The target was a bacterial ArsR-family regulatory protein from Pseudomonadota, possibly a single domain of it.

Target sequence: MKLANIIDFQKALGDETRIRILMVIYQHQLCLCHLAHIFKLANSTLSKHLDILRRNGFIHKRKQGRFHYFYFNSAYQQQLNWLFDILADDEIIQSDQKLVKQLIAQELEHLPEIHAKENIL

Starting antibody Fv: VH: QVQLVQSGAEVKKPGASVKVSCKGSGYTFTIGYMHWVRQAPGQRLEWIGEIDPKDGEAKYNQKFKGRVTLTVDISASTAYMELSSLRSEDTAVYYCARDVPLALLGLSYYIWGQGTLVTVSS VL: DVVMTQSPLSLPVTPGEPASISCRSSQSLLSDGGISYLNWYLQKPGQSPQLLIYGASYRASGVPDRFSGSGSGTDFTLKISRVEAEDVGVYYCMQDHEDPLTFGQGTKVEIK

The predicted pose of the binder on its target:
Amino acid sequence: MKLANIIDFQKALGDETRIRILMVIYQHQLCLCHLAHIFKLANSTLSKHLDILRRNGFIHKRKQGRFHYFYFNSAYQQQLNWLFDILADDEIIQSDQKLVKQLIAQELEHLPEIHAKENIL
Amino acid sequence: QVQLVQSGAEVKKPGASVKVSCKGSGYTFTIGYMHWVRQAPGQRLEWIGEIDPKDGEAKYNQKFKGRVTLTVDISASTAYMELSSLRSEDTAVYYCARDVPLALLGLSYYIWGQGTLVTVSS
Amino acid sequence: DVVMTQSPLSLPVTPGEPASISCRSSQSLLSDGGISYLNWYLQKPGQSPQLLIYGASYRASGVPDRFSGSGSGTDFTLKISRVEAEDVGVYYCMQDHEDPLTFGQGTKVEIK
């Protein structure tokens, strides 16, 4: 990794909103609508943050049907473990995680029993 | 329980407009899209468009673009479809349908309103 | 637009016998994850459409297991293993792979 790349990497993490997005996406793929609900941001503002994270390789985007989902780049796991560990008990991060768990629980009501059991893990 | 309750039947003259409401309950209104679909007598179901309740951004079937407007009122958890310049061929049952995003599978699951009959006659 | 084509358009059935409805799309409905974006609905007389199958093969909540969906890509089948009287109505396939969402012509299932 060149010096310029590590600087851009660190600048991408130098924002409260981007850290919160990353902590949410770390364990769950989510669409723009989920993220907009969690962070109470306009879609354009949220998309700018997501683009910064995606251009720097922290997250990926894929289209599944009519929705675009964002998910964590597992190749960055080792580089970010320190961040995930340090923030595990933060009140803001835990509040965000609670909202994500509520959204997932609502989806489980519509899933087949086999998929619901798989997703409890 | 998730419910979509639509406004009552309407009778309109040609050239008028109609506005159908769809009130959602039992779910987070801003998650997923609200779709509108119609069915003329003896015809297949026809997609009119969709609206993102979070920002009010709508997409329309090009067949209806220019005559249809989709809106939402987040505080009332209600979506609206307005169709202008009505013709007799617009006589149909109009449905709202919410897609429930199933992020774990990457799929949509649909919940439908009861339908609203719009009759266009002179 | 993705064109959805059903056959047959009319299907008279005898209660207790199996039934099968075909749906073909003009484009692939297959995702990178191996899921096909194909749904099946039953519309009983005077009612709104009832979701039977989503993702080509997943039964919606409360749908009896005599209904099953199969197929992938462009060719799909809905099967009813033993038709019951309450199964009469018009069956539609619908794709939600891309906008605009499009429906098949419908297959009218009725007791002969």

The site comprised the strands and turn from Arg62 to Tyr69, a helix carrying His34 and His37, and a helical stretch around Leu103 to Leu111. Binder residues are marked heavy or light, and unmarked residues are the target's. Numbering is sequential along each chain.

All structures and outcomes here came from prediction, not experiment. Each mutant was compared with the template, the best design at that point.

## Mutant 1

Heavy Tyr33Thr replaced a ring that rested on Phe67. The variant was predicted to be less able to bind. It gave no reliable pose, but threonine may have been too short to reach Phe67.

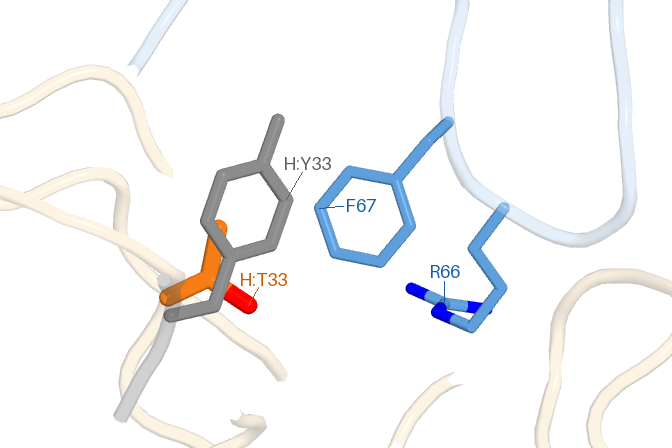
Heavy Tyr33Thr, with the old side chain gray, the new one orange, and target residues Arg66 and Phe67 blue. Here and below, any dashes link polar atoms that lie close in one sampled model; the text goes by what most predictions agree on, which may be fewer bonds.

## Mutant 2

Heavy Gly32Met enlarged a residue that grazed Cys33. The predicted change in binding was a decrease. The complex could not be modelled with confidence; possibly there was no room for methionine.

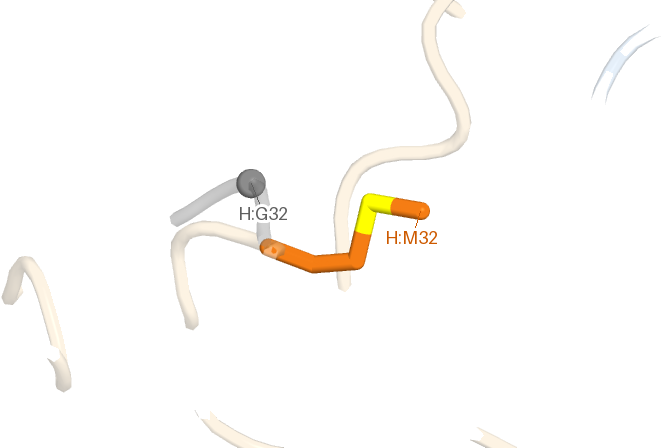
Heavy Gly32Met, laid onto the template's pose.

## Mutant 3

Heavy Pro101Glu + light Asp99Ile replaced a proline lying against His34 and Phe67 and an aspartate brushing Arg66. Overall, the pair was a predicted setback. No dependable pose emerged. Burying a charge beside Phe67 may have been costly, but neither edit was tested alone.

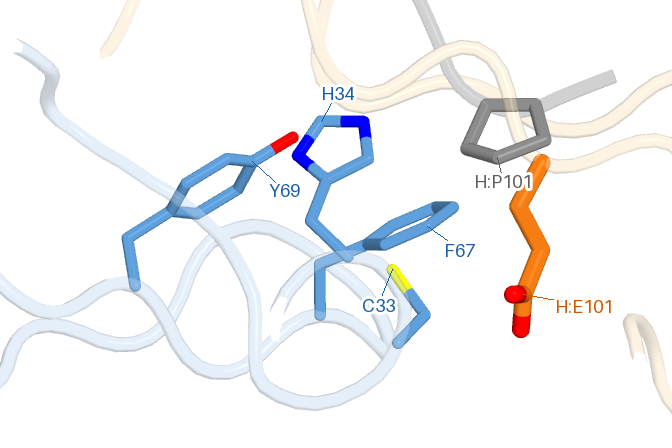
Heavy Pro101Glu with Cys33, His34, Phe67 and Tyr69.

## Mutant 4

Light Tyr37Asp replaced a tyrosine that covered Gln64 and Gly65 and hydrogen-bonded to the Gly65 backbone. The computed effect on binding was a large improvement, and this became the template. Aspartate kept the backbone bond and added one to Gln64, suggesting that a short polar group suited this turn better than a bulky ring.

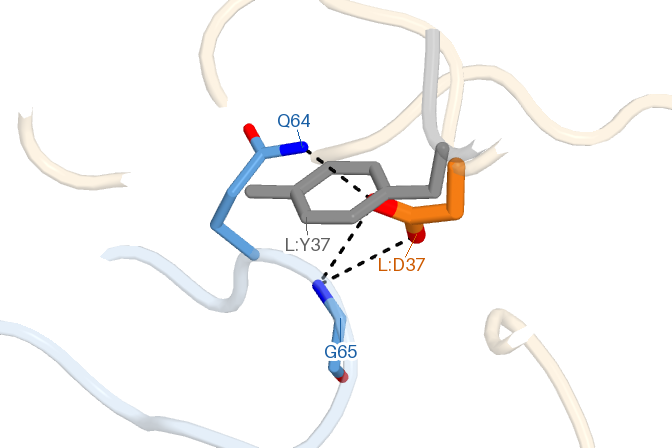
Light Tyr37Asp with Gln64 and Gly65, the old binder laid onto the new pose.

## Mutant 5

Heavy Leu105Thr changed a leucine in marginal contact with Gln29, Leu111 and Ile114. Following the edit, the modelled complex showed impaired binding. Threonine grazed only Leu111, and heavy Pro101 lost contact with Tyr69, so leucine may have helped position the loop.

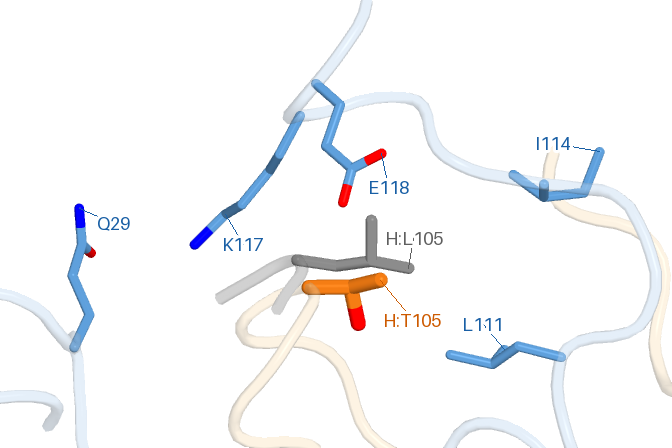
Heavy Leu105Thr with Gln29, Leu111 and Ile114.

## Mutant 6

Light His97Asp altered a residue whose backbone hydrogen-bonded to Lys63. The variant was expected to bind about as well as the template. The bond persisted, presumably because it needed no particular side chain.

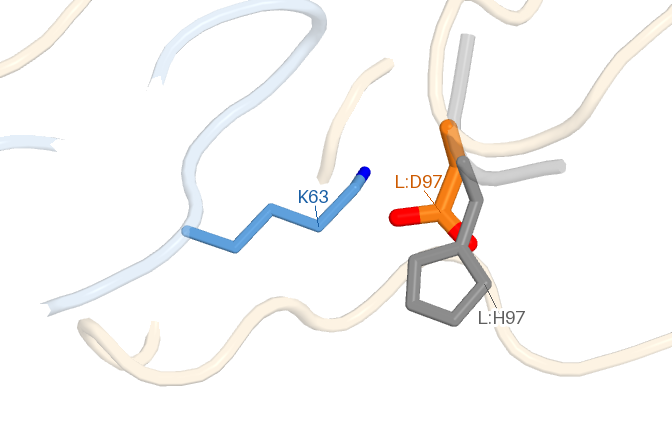
Light His97Asp with Lys63.

## Mutant 7

Heavy Gly106Pro replaced a glycine that skimmed Gln29, Gln64 and Tyr69. Predicted binding fell sharply. Proline packed against Gln64, Phe67 and Tyr69, but backbone hydrogen bonds from heavy Ala103 to Gln29 and heavy Leu107 to Tyr69 disappeared. Its rigid ring probably distorted the loop.

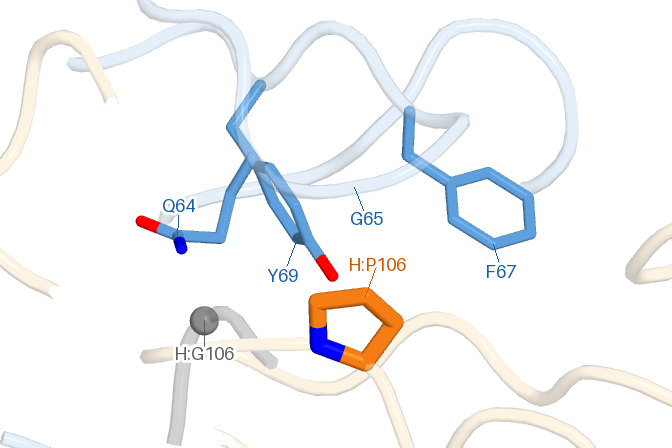
Heavy Gly106Pro with Gln64, Phe67 and Tyr69, the old binder laid onto the new pose.

## Mutant 8

Heavy Ile31Leu reshaped a side chain resting on His34 and His37. In the prediction, this was a setback. Leucine retained only His37, suggesting that isoleucine's branching fitted this helix better.

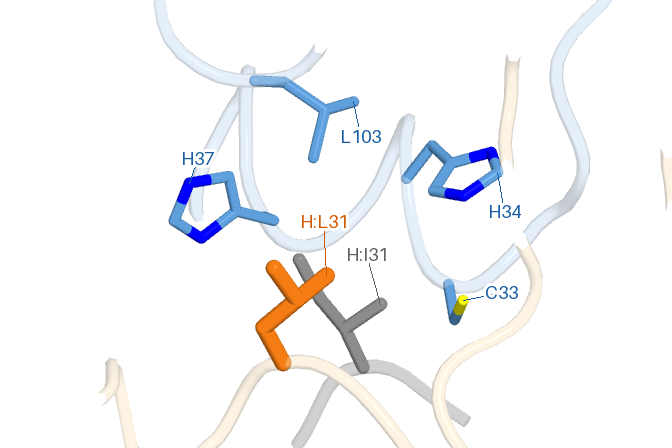
Heavy Ile31Leu with Cys33, His34, His37 and Leu103.

## Mutant 9

Heavy Leu107Phe + light Tyr58Ser changed a leucine that touched Gln64 and bonded through its backbone to Tyr69, and a tyrosine without lasting contacts. The effect on computed binding was a large reduction. Phenylalanine kept Gln64 and serine hydrogen-bonded to Glu118, but heavy residues 102, 103 and 107 lost backbone bonds to Tyr69 or Gln29. The larger ring may have displaced the loop, though the edits were not separated.

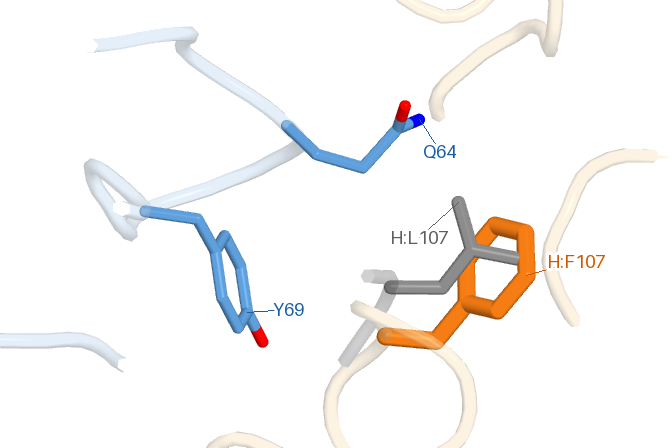
Heavy Leu107Phe with Gln64 and Tyr69.

## Mutant 10

Light Ser61Glu replaced a serine at the fringe of His110, Leu111 and Pro112. Afterwards, modelled binding was essentially unchanged. Glutamate leaned on His110 while heavy Val2 lost that contact, perhaps an even trade.

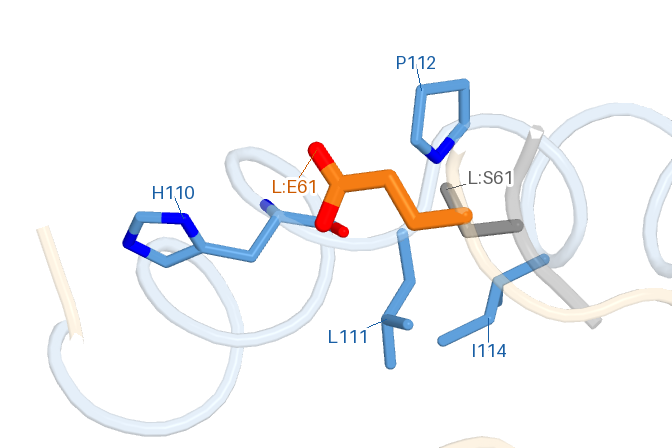
Light Ser61Glu with His110, Leu111 and Pro112.

## Mutant 11

Heavy Ala103Ile enlarged a residue whose backbone hydrogen-bonded to Gln29 and Glu107. The variant was predicted to bind better and became the template. Isoleucine kept those bonds and nestled against Leu30, His34, Leu103, Ile104 and Glu107. It apparently filled a largely hydrophobic pocket that alanine had left open.

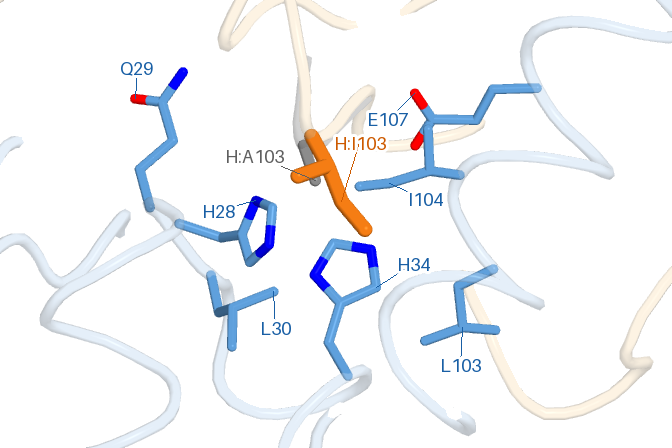
Heavy Ala103Ile with Leu30, His34, Leu103, Ile104 and Glu107.

## Mutant 12

Heavy Gly32Ser + light Ser31Asn changed a glycine grazing Cys33 and Phe67, and a serine that touched Gln64 and hydrogen-bonded to the Gly65 backbone. The predicted change in binding was a large decrease. No trustworthy pose explained it. Crowding at heavy 32 would fit mutant 2, but the asparagine could also have contributed.

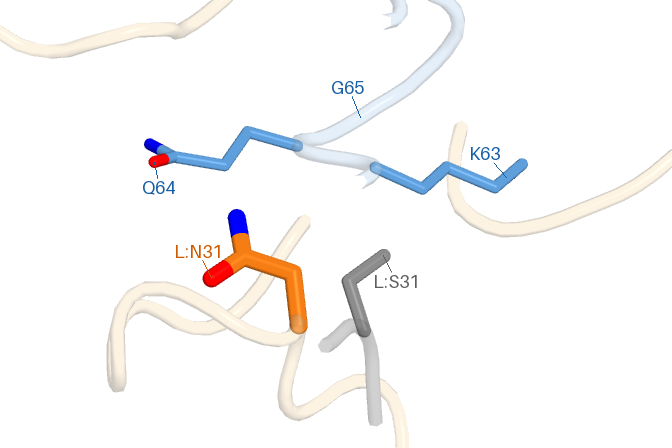
Light Ser31Asn with Lys63, Gln64 and Gly65.

## Mutant 13

Light Gly33Ser + light Asp96Glu replaced a glycine loosely touching Arg62, Lys63 and Gln64, and an aspartate brushing Gly65 and Arg66. In sum, the change was computed to be neutral. Serine hydrogen-bonded to Gln64 and glutamate met Gly65, but light Ser31 lost its Gly65 bond, possibly offsetting the gains.

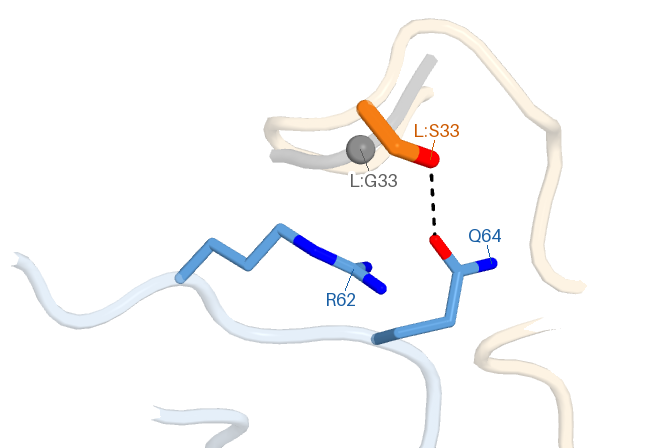
Light Gly33Ser with Arg62 and Gln64.

## Mutant 14

Light Asp32Phe + light Gly34Arg replaced an aspartate that lay against Arg62 and Lys63 and hydrogen-bonded to the Lys63 backbone, and a glycine skimming Gln64. Against the template, predicted binding was greatly reduced. Phenylalanine kept only Arg62, arginine found no stable partner, and light Ile35 lost its backbone bond to Gln64. Lost bonds and a more positive loop beside basic residues could both have mattered.

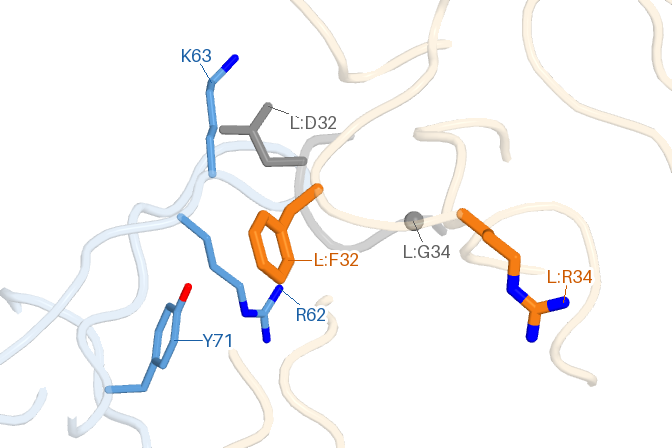
Light Asp32Phe + light Gly34Arg with Arg62, Lys63 and Tyr71.

## Mutant 15

Heavy Thr30Phe + light Asp32Glu changed a threonine just reaching Cys33 and His37, and the same aspartate on Arg62 and Lys63. Following these edits, the modelled complex bound about as before. Phenylalanine only brushed Cys33, while glutamate preserved the Lys63 backbone bonds, suggesting that either acid could serve.

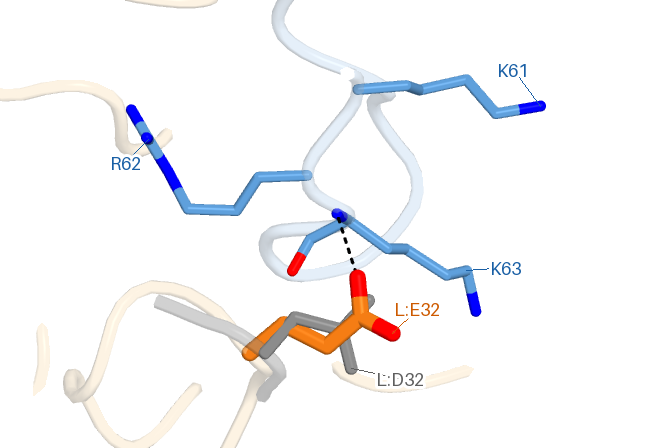
Light Asp32Glu with Lys61, Arg62 and Lys63.

## Mutant 16

Heavy Asp99Ser + light Ser31Gly shortened an aspartate resting on Phe67 and a serine that touched Gln64 and bonded to the Gly65 backbone. The variant was expected to bind better and became the template. Heavy Ser99 kept Phe67, while light Gly31 only grazed Lys63 and Gln64. Heavy His35 reached Arg66, and heavy Ser108 gained Phe67 packing and a hydrogen bond to the Arg66 backbone. Smaller residues may have let these neighbours settle closer, though neither edit could be credited alone.

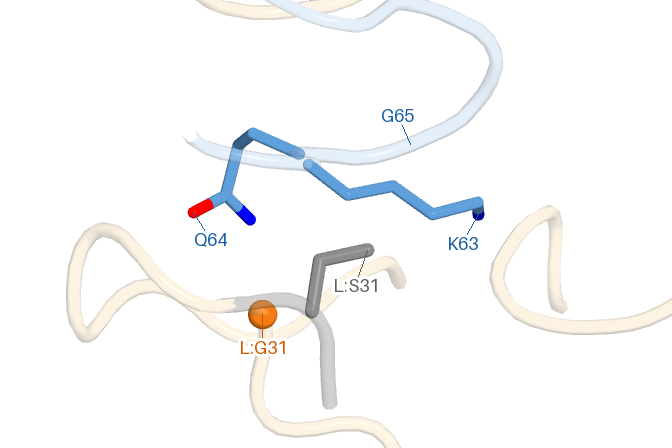
Light Ser31Gly with Lys63, Gln64 and Gly65.

## Mutant 17

Light His97Asp was repeated on the new template, where the histidine's backbone still bonded to Lys63. Predicted binding showed no clear change. The bond again survived, consistent with the side chain mattering little.

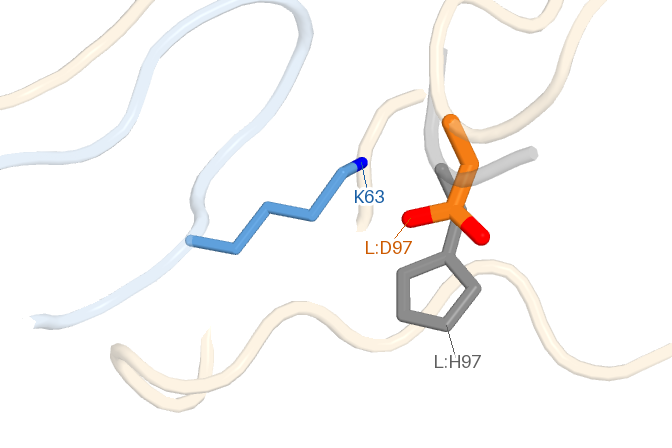
Light His97Asp with Lys63.

## The best design

Mutant 16 was the overall best, carrying heavy Asp99Ser + heavy Ala103Ile + light Ser31Gly + light Tyr37Asp. It was predicted to bind far better than the start, with a confidently modelled interface.

Final sequence: VH: QVQLVQSGAEVKKPGASVKVSCKGSGYTFTIGYMHWVRQAPGQRLEWIGEIDPKDGEAKYNQKFKGRVTLTVDISASTAYMELSSLRSEDTAVYYCARSVPLILLGLSYYIWGQGTLVTVSS VL: DVVMTQSPLSLPVTPGEPASISCRSSQSLLGDGGISDLNWYLQKPGQSPQLLIYGASYRASGVPDRFSGSGSGTDFTLKISRVEAEDVGVYYCMQDHEDPLTFGQGTKVEIK

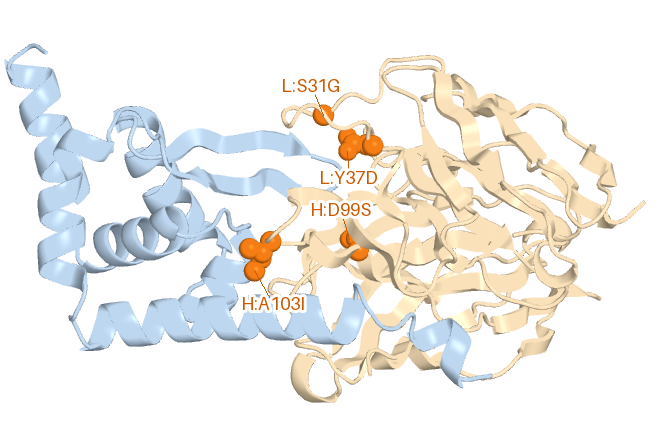
The final complex, with the target pale blue, the binder pale orange and side chains differing from the start as orange spheres.

## What the predictions favored

The third heavy loop carried much of the modelled interface. The predictions favored a branched hydrophobic residue at heavy 103, filling the pocket by Leu30 and Ile104, and an intact set of backbone bonds to Gln29, Tyr69 and Glu107. Heavy Leu105 and Gly106 outperformed their replacements, as did heavy Ile31 on His34 and His37 and heavy Tyr33 on Phe67. Support for heavy Pro101 and Leu107 came only from paired edits.

Along Arg62 to Phe67, the predictions favored small or acidic partners: aspartate at light 37 and, on paired evidence, an acid at light 32 and heavy Ser99 together with light Gly31. Heavy Glu50 and light Asp99 formed salt bridges with Arg66, while light 61 and 97 tolerated acids without benefit.

The predictions argued against enlarging heavy Gly32, stiffening or crowding the third heavy loop, and combining bulk with positive charge in the first light loop. Extra packing did not appear to repay the loss of the heavy loop's backbone hydrogen bonds.